# Designing a minibinder for a putative pterin-4-alpha-carbinolamine dehydratase

The target is a putative bacterial pterin-4-alpha-carbinolamine dehydratase.

Target sequence: MSDLAQRECVPCKGGVPPLKGEKLEELARQLPDWEVVDEHHLRRKFRFGNFREALDFVNRVGELAEEQNHHPDICFGWGRVEITVFTHKIDGLTESDFIFAAKVDNL

Starting binder sequence: GRITVRRNPDGTIRVFADYADSELEPGDYRTTVFVRDGDRFQSRYADFIRDAFERGGRIRVSISVRVRDPNARVRVERRRL

A model of the two together, with the target as the first chain:
Amino acid sequence: MSDLAQRECVPCKGGVPPLKGEKLEELARQLPDWEVVDEHHLRRKFRFGNFREALDFVNRVGELAEEQNHHPDICFGWGRVEITVFTHKIDGLTESDFIFAAKVDNL
Amino acid sequence: GRITVRRNPDGTIRVFADYADSELEPGDYRTTVFVRDGDRFQSRYADFIRDAFERGGRIRVSISVRVRDPNARVRVERRRL
């Protein structure tokens, strides 16, 4: 179980540098089911048995996003959901993106 | 399995993983590529199925990653889901 999932997302104030390199890799190692794309966003694909299951999962992710005030991009269809998360204010990755992804893993 | 890495002049690294059905139990799998490109880090994965009803076959997985240094370091892992 990732310690990240027990933390809370915090607002990004802007002007801070995105996570890169070794710091990024250390956090990513805690989330083996998430891709790190171009040092810019985290991405994970989920599979389900049908459309209803995918829709229900999307709604659970949505509730989490509202609770944490940290919002991913969600794409889904029959039996699949793709979650993409990054911090728009800095156009890159912050610790809150990893915290959010860890919480998604626990849904 | 056999891992082949093709490093293209256009800044793309293509990783090919080739598995014989006989080396895998039936199930769902993930092959992940980790890339260290100087001080940059990326990871990508592809999921595949080893079908219980397939016999004598091979499973080929390919993953492409764009890098700035064509000699970026690559590590490949396979995990049963």

Every structure and effect described here is predicted, and none rests on a binding measurement.

1. Problem: In the starting binder, our first parent sequence, F41 nestles against target residues L24, E25, A28 and V36, while Y45 lies along the target's D33, W34 and E35. What does F41L/Y45A do? Solution: The pair is predicted to be very damaging, so the parent sequence stays. The mutant cannot be placed reliably on the target. Lost aromatic surface is a likely cause, though the two mutations cannot be judged separately.

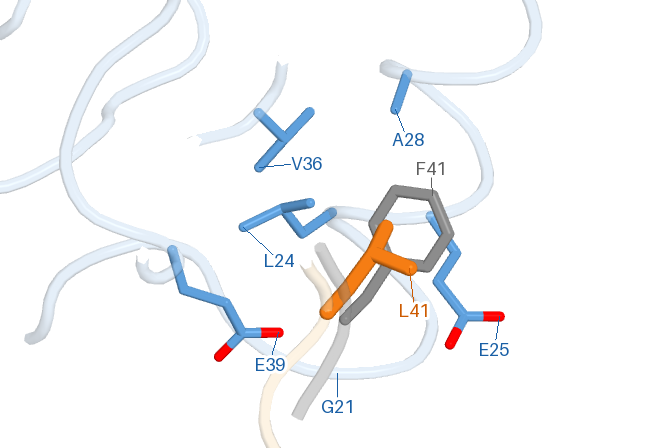
F41L with target residues L24, E25, A28 and V36; close-ups show the old side chain in gray, the new one in orange and target residues in blue. Only one of the repeated predictions is pictured each time, with dashes for its possible hydrogen bonds; the text counts only contacts that most of the models share.

2. Problem: Binder R40 leans on target E39, and its neighbor F41 covers the target patch around L24 and V36. How does R40K/F41Y fare? Solution: It is predicted to be tolerated, ranking about level with the parent sequence, and is not adopted. K40 and Y41 keep the same partners, although binder D39 loses a backbone hydrogen bond to target G21. Preserving the positive charge and the ring probably explains the similar result.

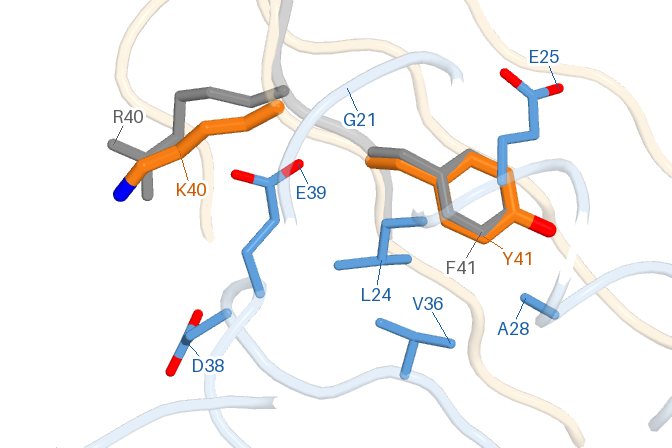
R40K/F41Y with target residues including L24, E25, A28, V36 and E39.

3. Problem: Binder Q42 hydrogen-bonds to the target backbone at D38, and binder Y45 does so at D33. What follows from Q42N/Y45Q? Solution: The predicted effect is neutral, and the parent sequence is retained. N42 bonds to the backbone of target D38 and E39, while Q45 bonds to that of P32 and still touches D33 and E35. Amide side chains seem able to serve along this exposed stretch of backbone.

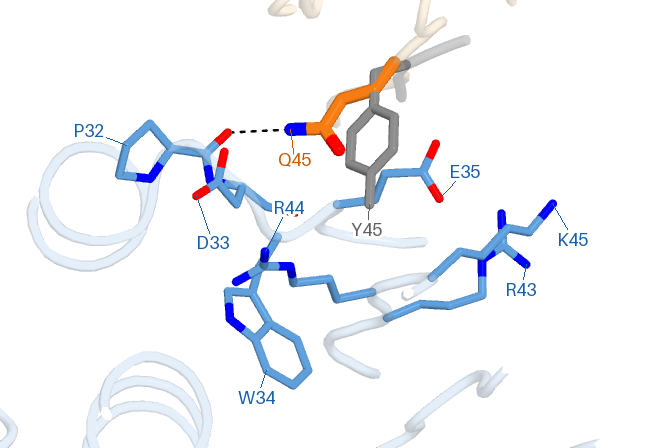
Y45Q with target residues P32 to E35 and R43 to K45.

4. Problem: Binder R36 forms a salt bridge with target E25. Binder Q42 touches target D38, and binder R44 pairs with that same acid while resting on V37. What happens with R36V/Q42N/R44F? Solution: This mutant ranks far worse and is discarded. No dependable bound arrangement emerges. Since Q42N is tolerated in mutant 3, suspicion falls on removing arginines that complement the target's acidic side chains.

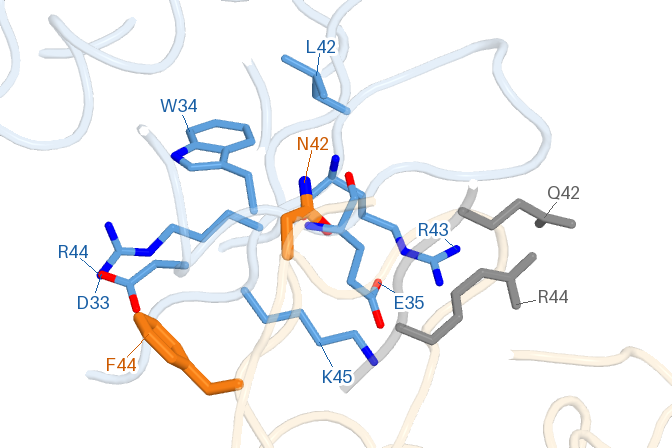
Q42N/R44F laid onto the parent sequence's pose, with target residues D33 to E35 and L42 to K45.

5. Problem: Binder S43 hydrogen-bonds with target V36, backbone to backbone, as paired strands do. Binder R36 and Q42 engage target E25 and D38, respectively. How does R36Y/Q42K/S43L compare? Solution: It is a poorer predicted binder, so the parent sequence stands. Its position on the target is uncertain. Leucine may be awkward where the strands meet, and the missing arginine could also matter.

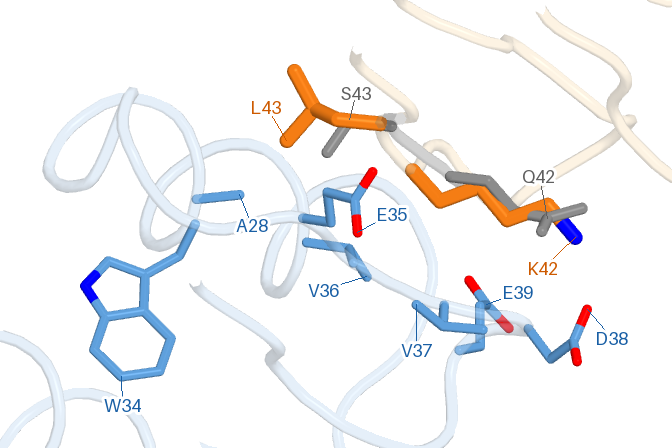
Q42K/S43L superimposed on the parent sequence's pose, with target residues A28 and W34 to E39.

6. Problem: Binder S43 and Y45 together follow the target from D33 to V36. What is the effect of S43F/Y45H? Solution: The predicted effect is negative, and neither mutation is kept. The modelled complex is too uncertain for its contacts to be read. Bulk at position 43 is again a plausible cause, but histidine may also be an inadequate substitute for tyrosine.

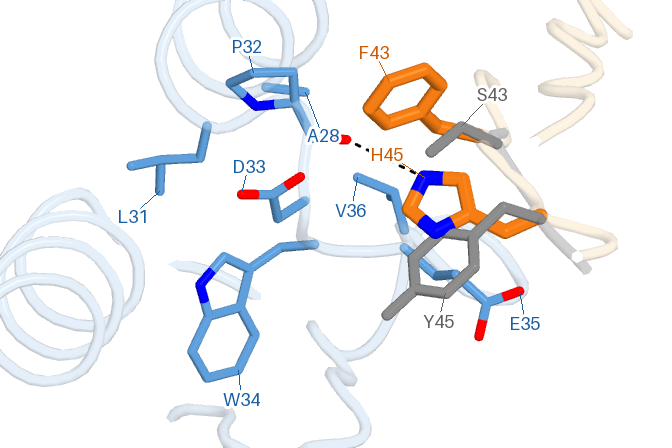
S43F/Y45H with target residues A28 and L31 to V36.

7. Problem: T32 and F34 sit on the binder's third strand, and neither has a lasting contact with the target. What comes of T32N/F34Y? Solution: The pair is predicted to be advantageous, and this mutant becomes the parent sequence. N32 hydrogen-bonds to the backbone of target P32, which Y34 just grazes, while binder Y45 gives up its bond to target D33. Asparagine's polar group extends farther than threonine's, which may let this strand add an anchor.

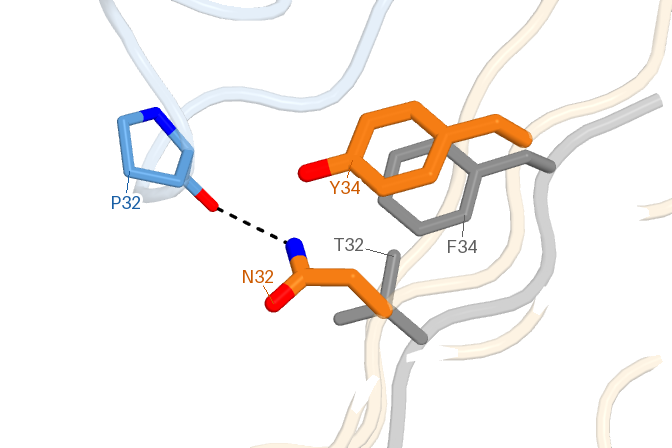
T32N/F34Y with target residue P32.

8. Problem: In the new parent sequence, binder R40 touches target E39, while binder Y45 lies across target D33 to E35 and bonds to the backbone of target K45. Where does R40K/Y45E rank? Solution: It ranks far worse and is dropped. No trustworthy placement is found. R40K is tolerated in mutant 2, so the likelier culprit is the glutamate, which would bring negative charge close to target D33 and E35.

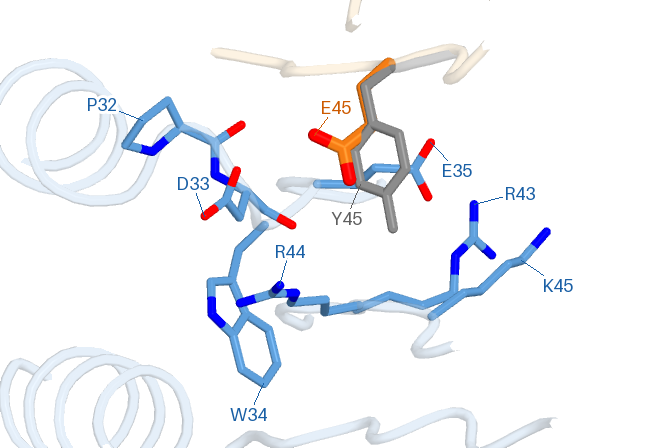
Y45E laid onto the parent sequence's pose, with target residues P32 to E35 and R43 to K45.

9. Problem: Binder N32 bonds to the backbone of target P32. Binder R44 now rests against target E35 and V37 and bonds to the backbone of V36. What does N32M/R44F change? Solution: It is predicted to be harmful, leaving the parent sequence in place. M32 only brushes P32, and F44 stays against E35 and V37 without the bond to V36. Both nonpolar replacements give up hydrogen bonds, which probably accounts for the decline.

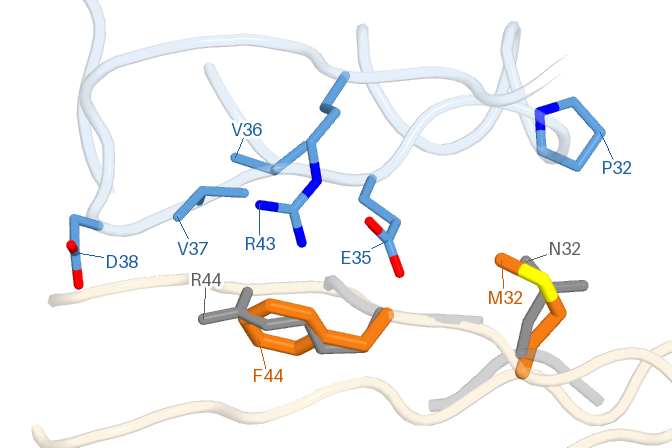
N32M/R44F with target residues P32, E35 to D38 and R43.

10. Problem: Binder T12, on the second strand, has no persistent target partner, whereas binder N32 holds the backbone of target P32. How does T12I/N32T turn out? Solution: The mutant ranks worse and is set aside. Neither new residue engages the target steadily, and binder F41 loses touch with target L24. The result supports a role for asparagine at position 32, although T12I could contribute.

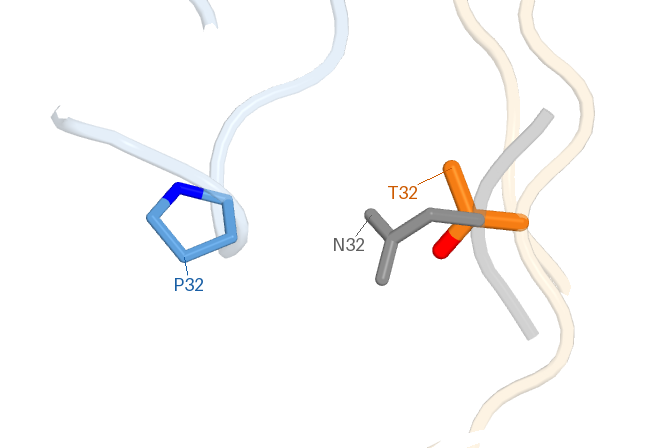
N32T with target residue P32.

11. Problem: Binder T31 lies on the third strand, and F53 and R55 lie in a loop. None is in regular contact with the target. What does T31A/F53Y/R55D bring? Solution: The predicted effect is strongly positive, and all three mutations enter the parent sequence. The new residues make no steady target contact either, so contacts do not explain the gain. An effect on the binder's own fold is possible, but no single mutation can be credited.

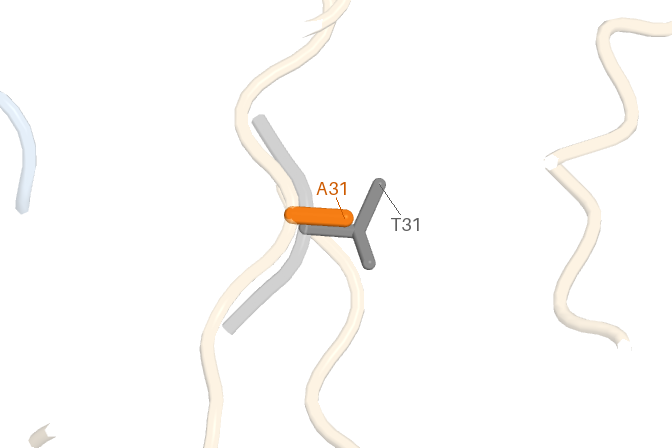
T31A, with no target residue near enough to be drawn.

12. Problem: Binder S43 pairs with target V36, while R79, on the binder's sixth strand, touches target P32 and forms a salt bridge with D33. What happens with S43Y/R79K? Solution: It is a much poorer predicted binder and is not carried forward. Y43 keeps the backbone pairing and spreads over target P32, W34, E35 and V36. However, K79 disengages, binder N32 loses its bond to P32, and binder Y34 leaves target R29. The large ring may gain its contacts at its neighbors' expense, and lysine may lack the reach of arginine.

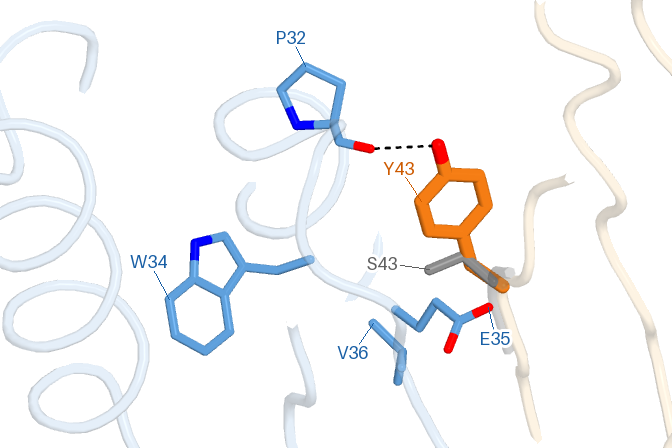
S43Y with target residues P32, W34, E35 and V36.

13. Problem: Binder Y34 now rests against target R29, and the binder's loop residue G57 has no consistent target contact. How does Y34F/G57E compare? Solution: It is predicted to be damaging, so the parent sequence is unchanged. F34 still meets R29 and E57 finds no partner, while binder R79 slips off target P32. The contacts offer little explanation; losing either the hydroxyl or glycine's flexibility might be responsible.

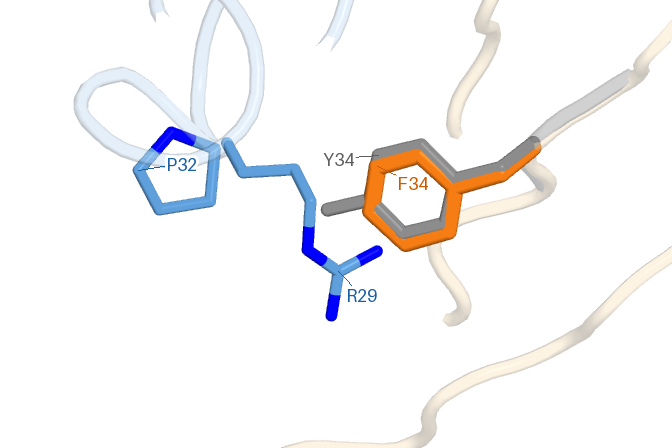
Y34F with target residues R29 and P32.

14. Problem: Binder R30 forms a salt bridge with target D33, and binder R44 contacts target E35 to V37. Each also sits near a like charge, the target's R44 and R43 respectively. What does R30T/R44M do? Solution: The mutant ranks far worse and is rejected. It has no well-defined position on the target. The arginines' polar contacts may be worth more than any relief from repulsion.

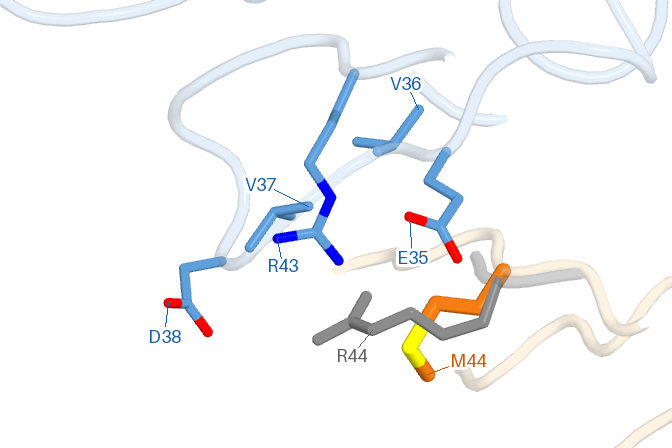
R44M superimposed on the parent sequence's pose, with target residues E35 to D38 and R43.

15. Problem: Binder D39 skims target G21 and E39, binder Y45 lies on target D33 and E35, and binder D55 has no steady target partner. What results from D39R/Y45R/D55N? Solution: The combination is predicted to be very harmful, and the parent sequence stays. R39 remains peripheral and N55 unengaged. R45 keeps tyrosine's partners and adds a bond to the backbone of D33, but comes close to target R44. That repulsion may hurt, as may losing the two aspartates.

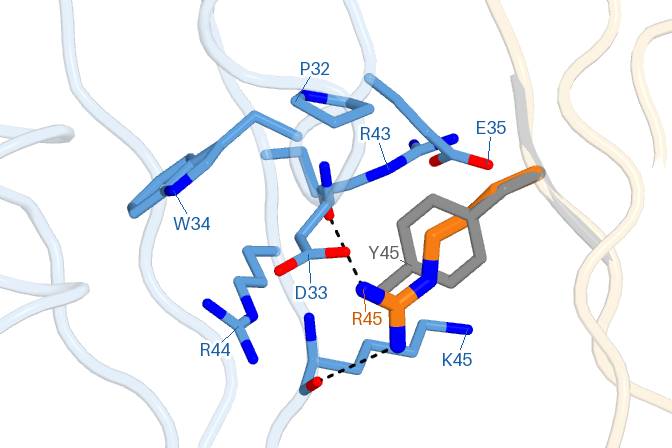
Y45R with target residues P32 to E35 and R43 to K45.

16. Problem: Binder F41 is bordered by target G21, L24, E25, A28 and V36, and binder S43 pairs with the backbone of V36. How does F41G/S43L fare? Solution: The predicted effect is strongly negative, so both mutations are left behind. No convincing complex is modelled. Glycine has no side chain to cover the largely nonpolar patch, and leucine may disturb the region where the strands meet.

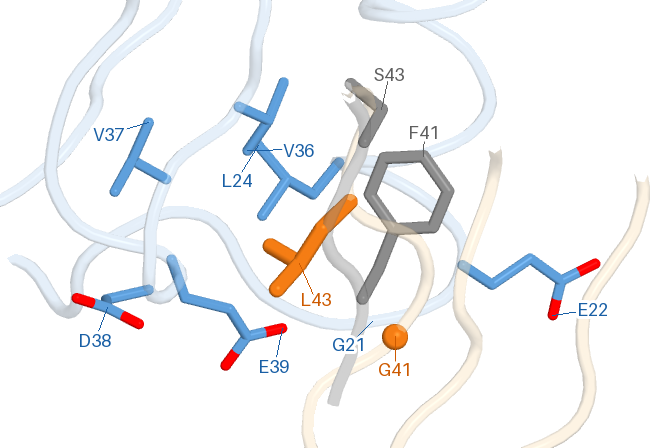
F41G/S43L laid onto the parent sequence's pose, with target residues G21, E22, L24 and V36 to E39.

17. Problem: Binder R40 lies against target E39, and E77, on the binder's sixth strand, forms a salt bridge with target R29. What is the effect of R40K/E77D? Solution: This mutant ranks worse and is not adopted. Both contacts survive, but binder R79 no longer rests on target P32. As R40K appears harmless in mutant 2, the shorter aspartate may be shifting the sixth strand to reach R29, though the evidence is thin.

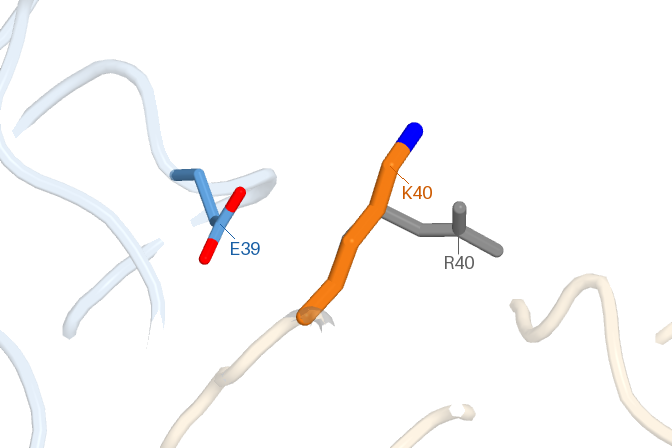
R40K with target residue E39.

The best design overall is mutant 11, which carries T31A/T32N/F34Y/F53Y/R55D. It ranks far better than the starting binder, and its interface is predicted with confidence.

Final binder sequence: GRITVRRNPDGTIRVFADYADSELEPGDYRANVYVRDGDRFQSRYADFIRDAYEDGGRIRVSISVRVRDPNARVRVERRRL

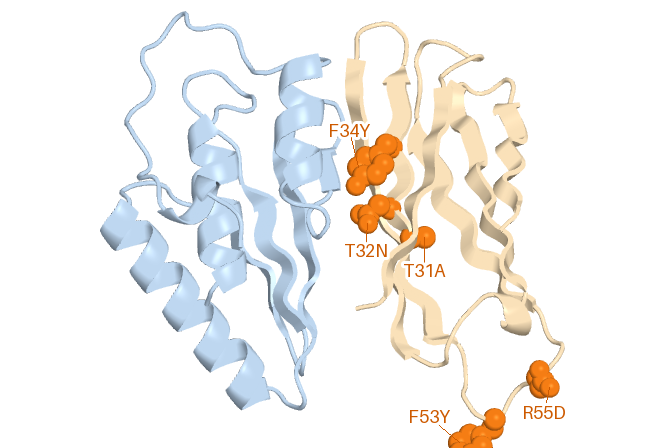
The whole final complex, with the target in pale blue, the binder in pale orange and side chains that differ from the start as orange spheres.

The predictions favor a binder that lays its fourth strand along the target's strand at E35 to V37. At binder position 41 they favor an aromatic ring, phenylalanine or tyrosine, over target L24, A28 and V36. Position 42 suits an amide that can bond to the target backbone, position 43 a small serine, and position 44 an arginine that combines packing with hydrogen bonding. Position 45 accepts tyrosine or glutamine, both uncharged and polar, between the target's acidic and basic residues.

Around that strand, the favored design has binder N32 reaching the backbone of target P32, and binder Y34 against target R29. Complementary charges complete the interface: binder R30 and R79 meet target D33, binder R36 meets target E25, and binder E77 meets target R29. The binder's A31, Y53 and D55 are predicted to be helpful as a set, despite making no steady target contact.

The predictions disfavor mutants that shrink binder position 41, enlarge 43, put a charge at 45 or swap the interface arginines for uncharged residues. Even shortening E77 or R79 while keeping the charge appears only in poorer mutants. Because every mutant combines several mutations, each of these preferences is an inference from the overall pattern.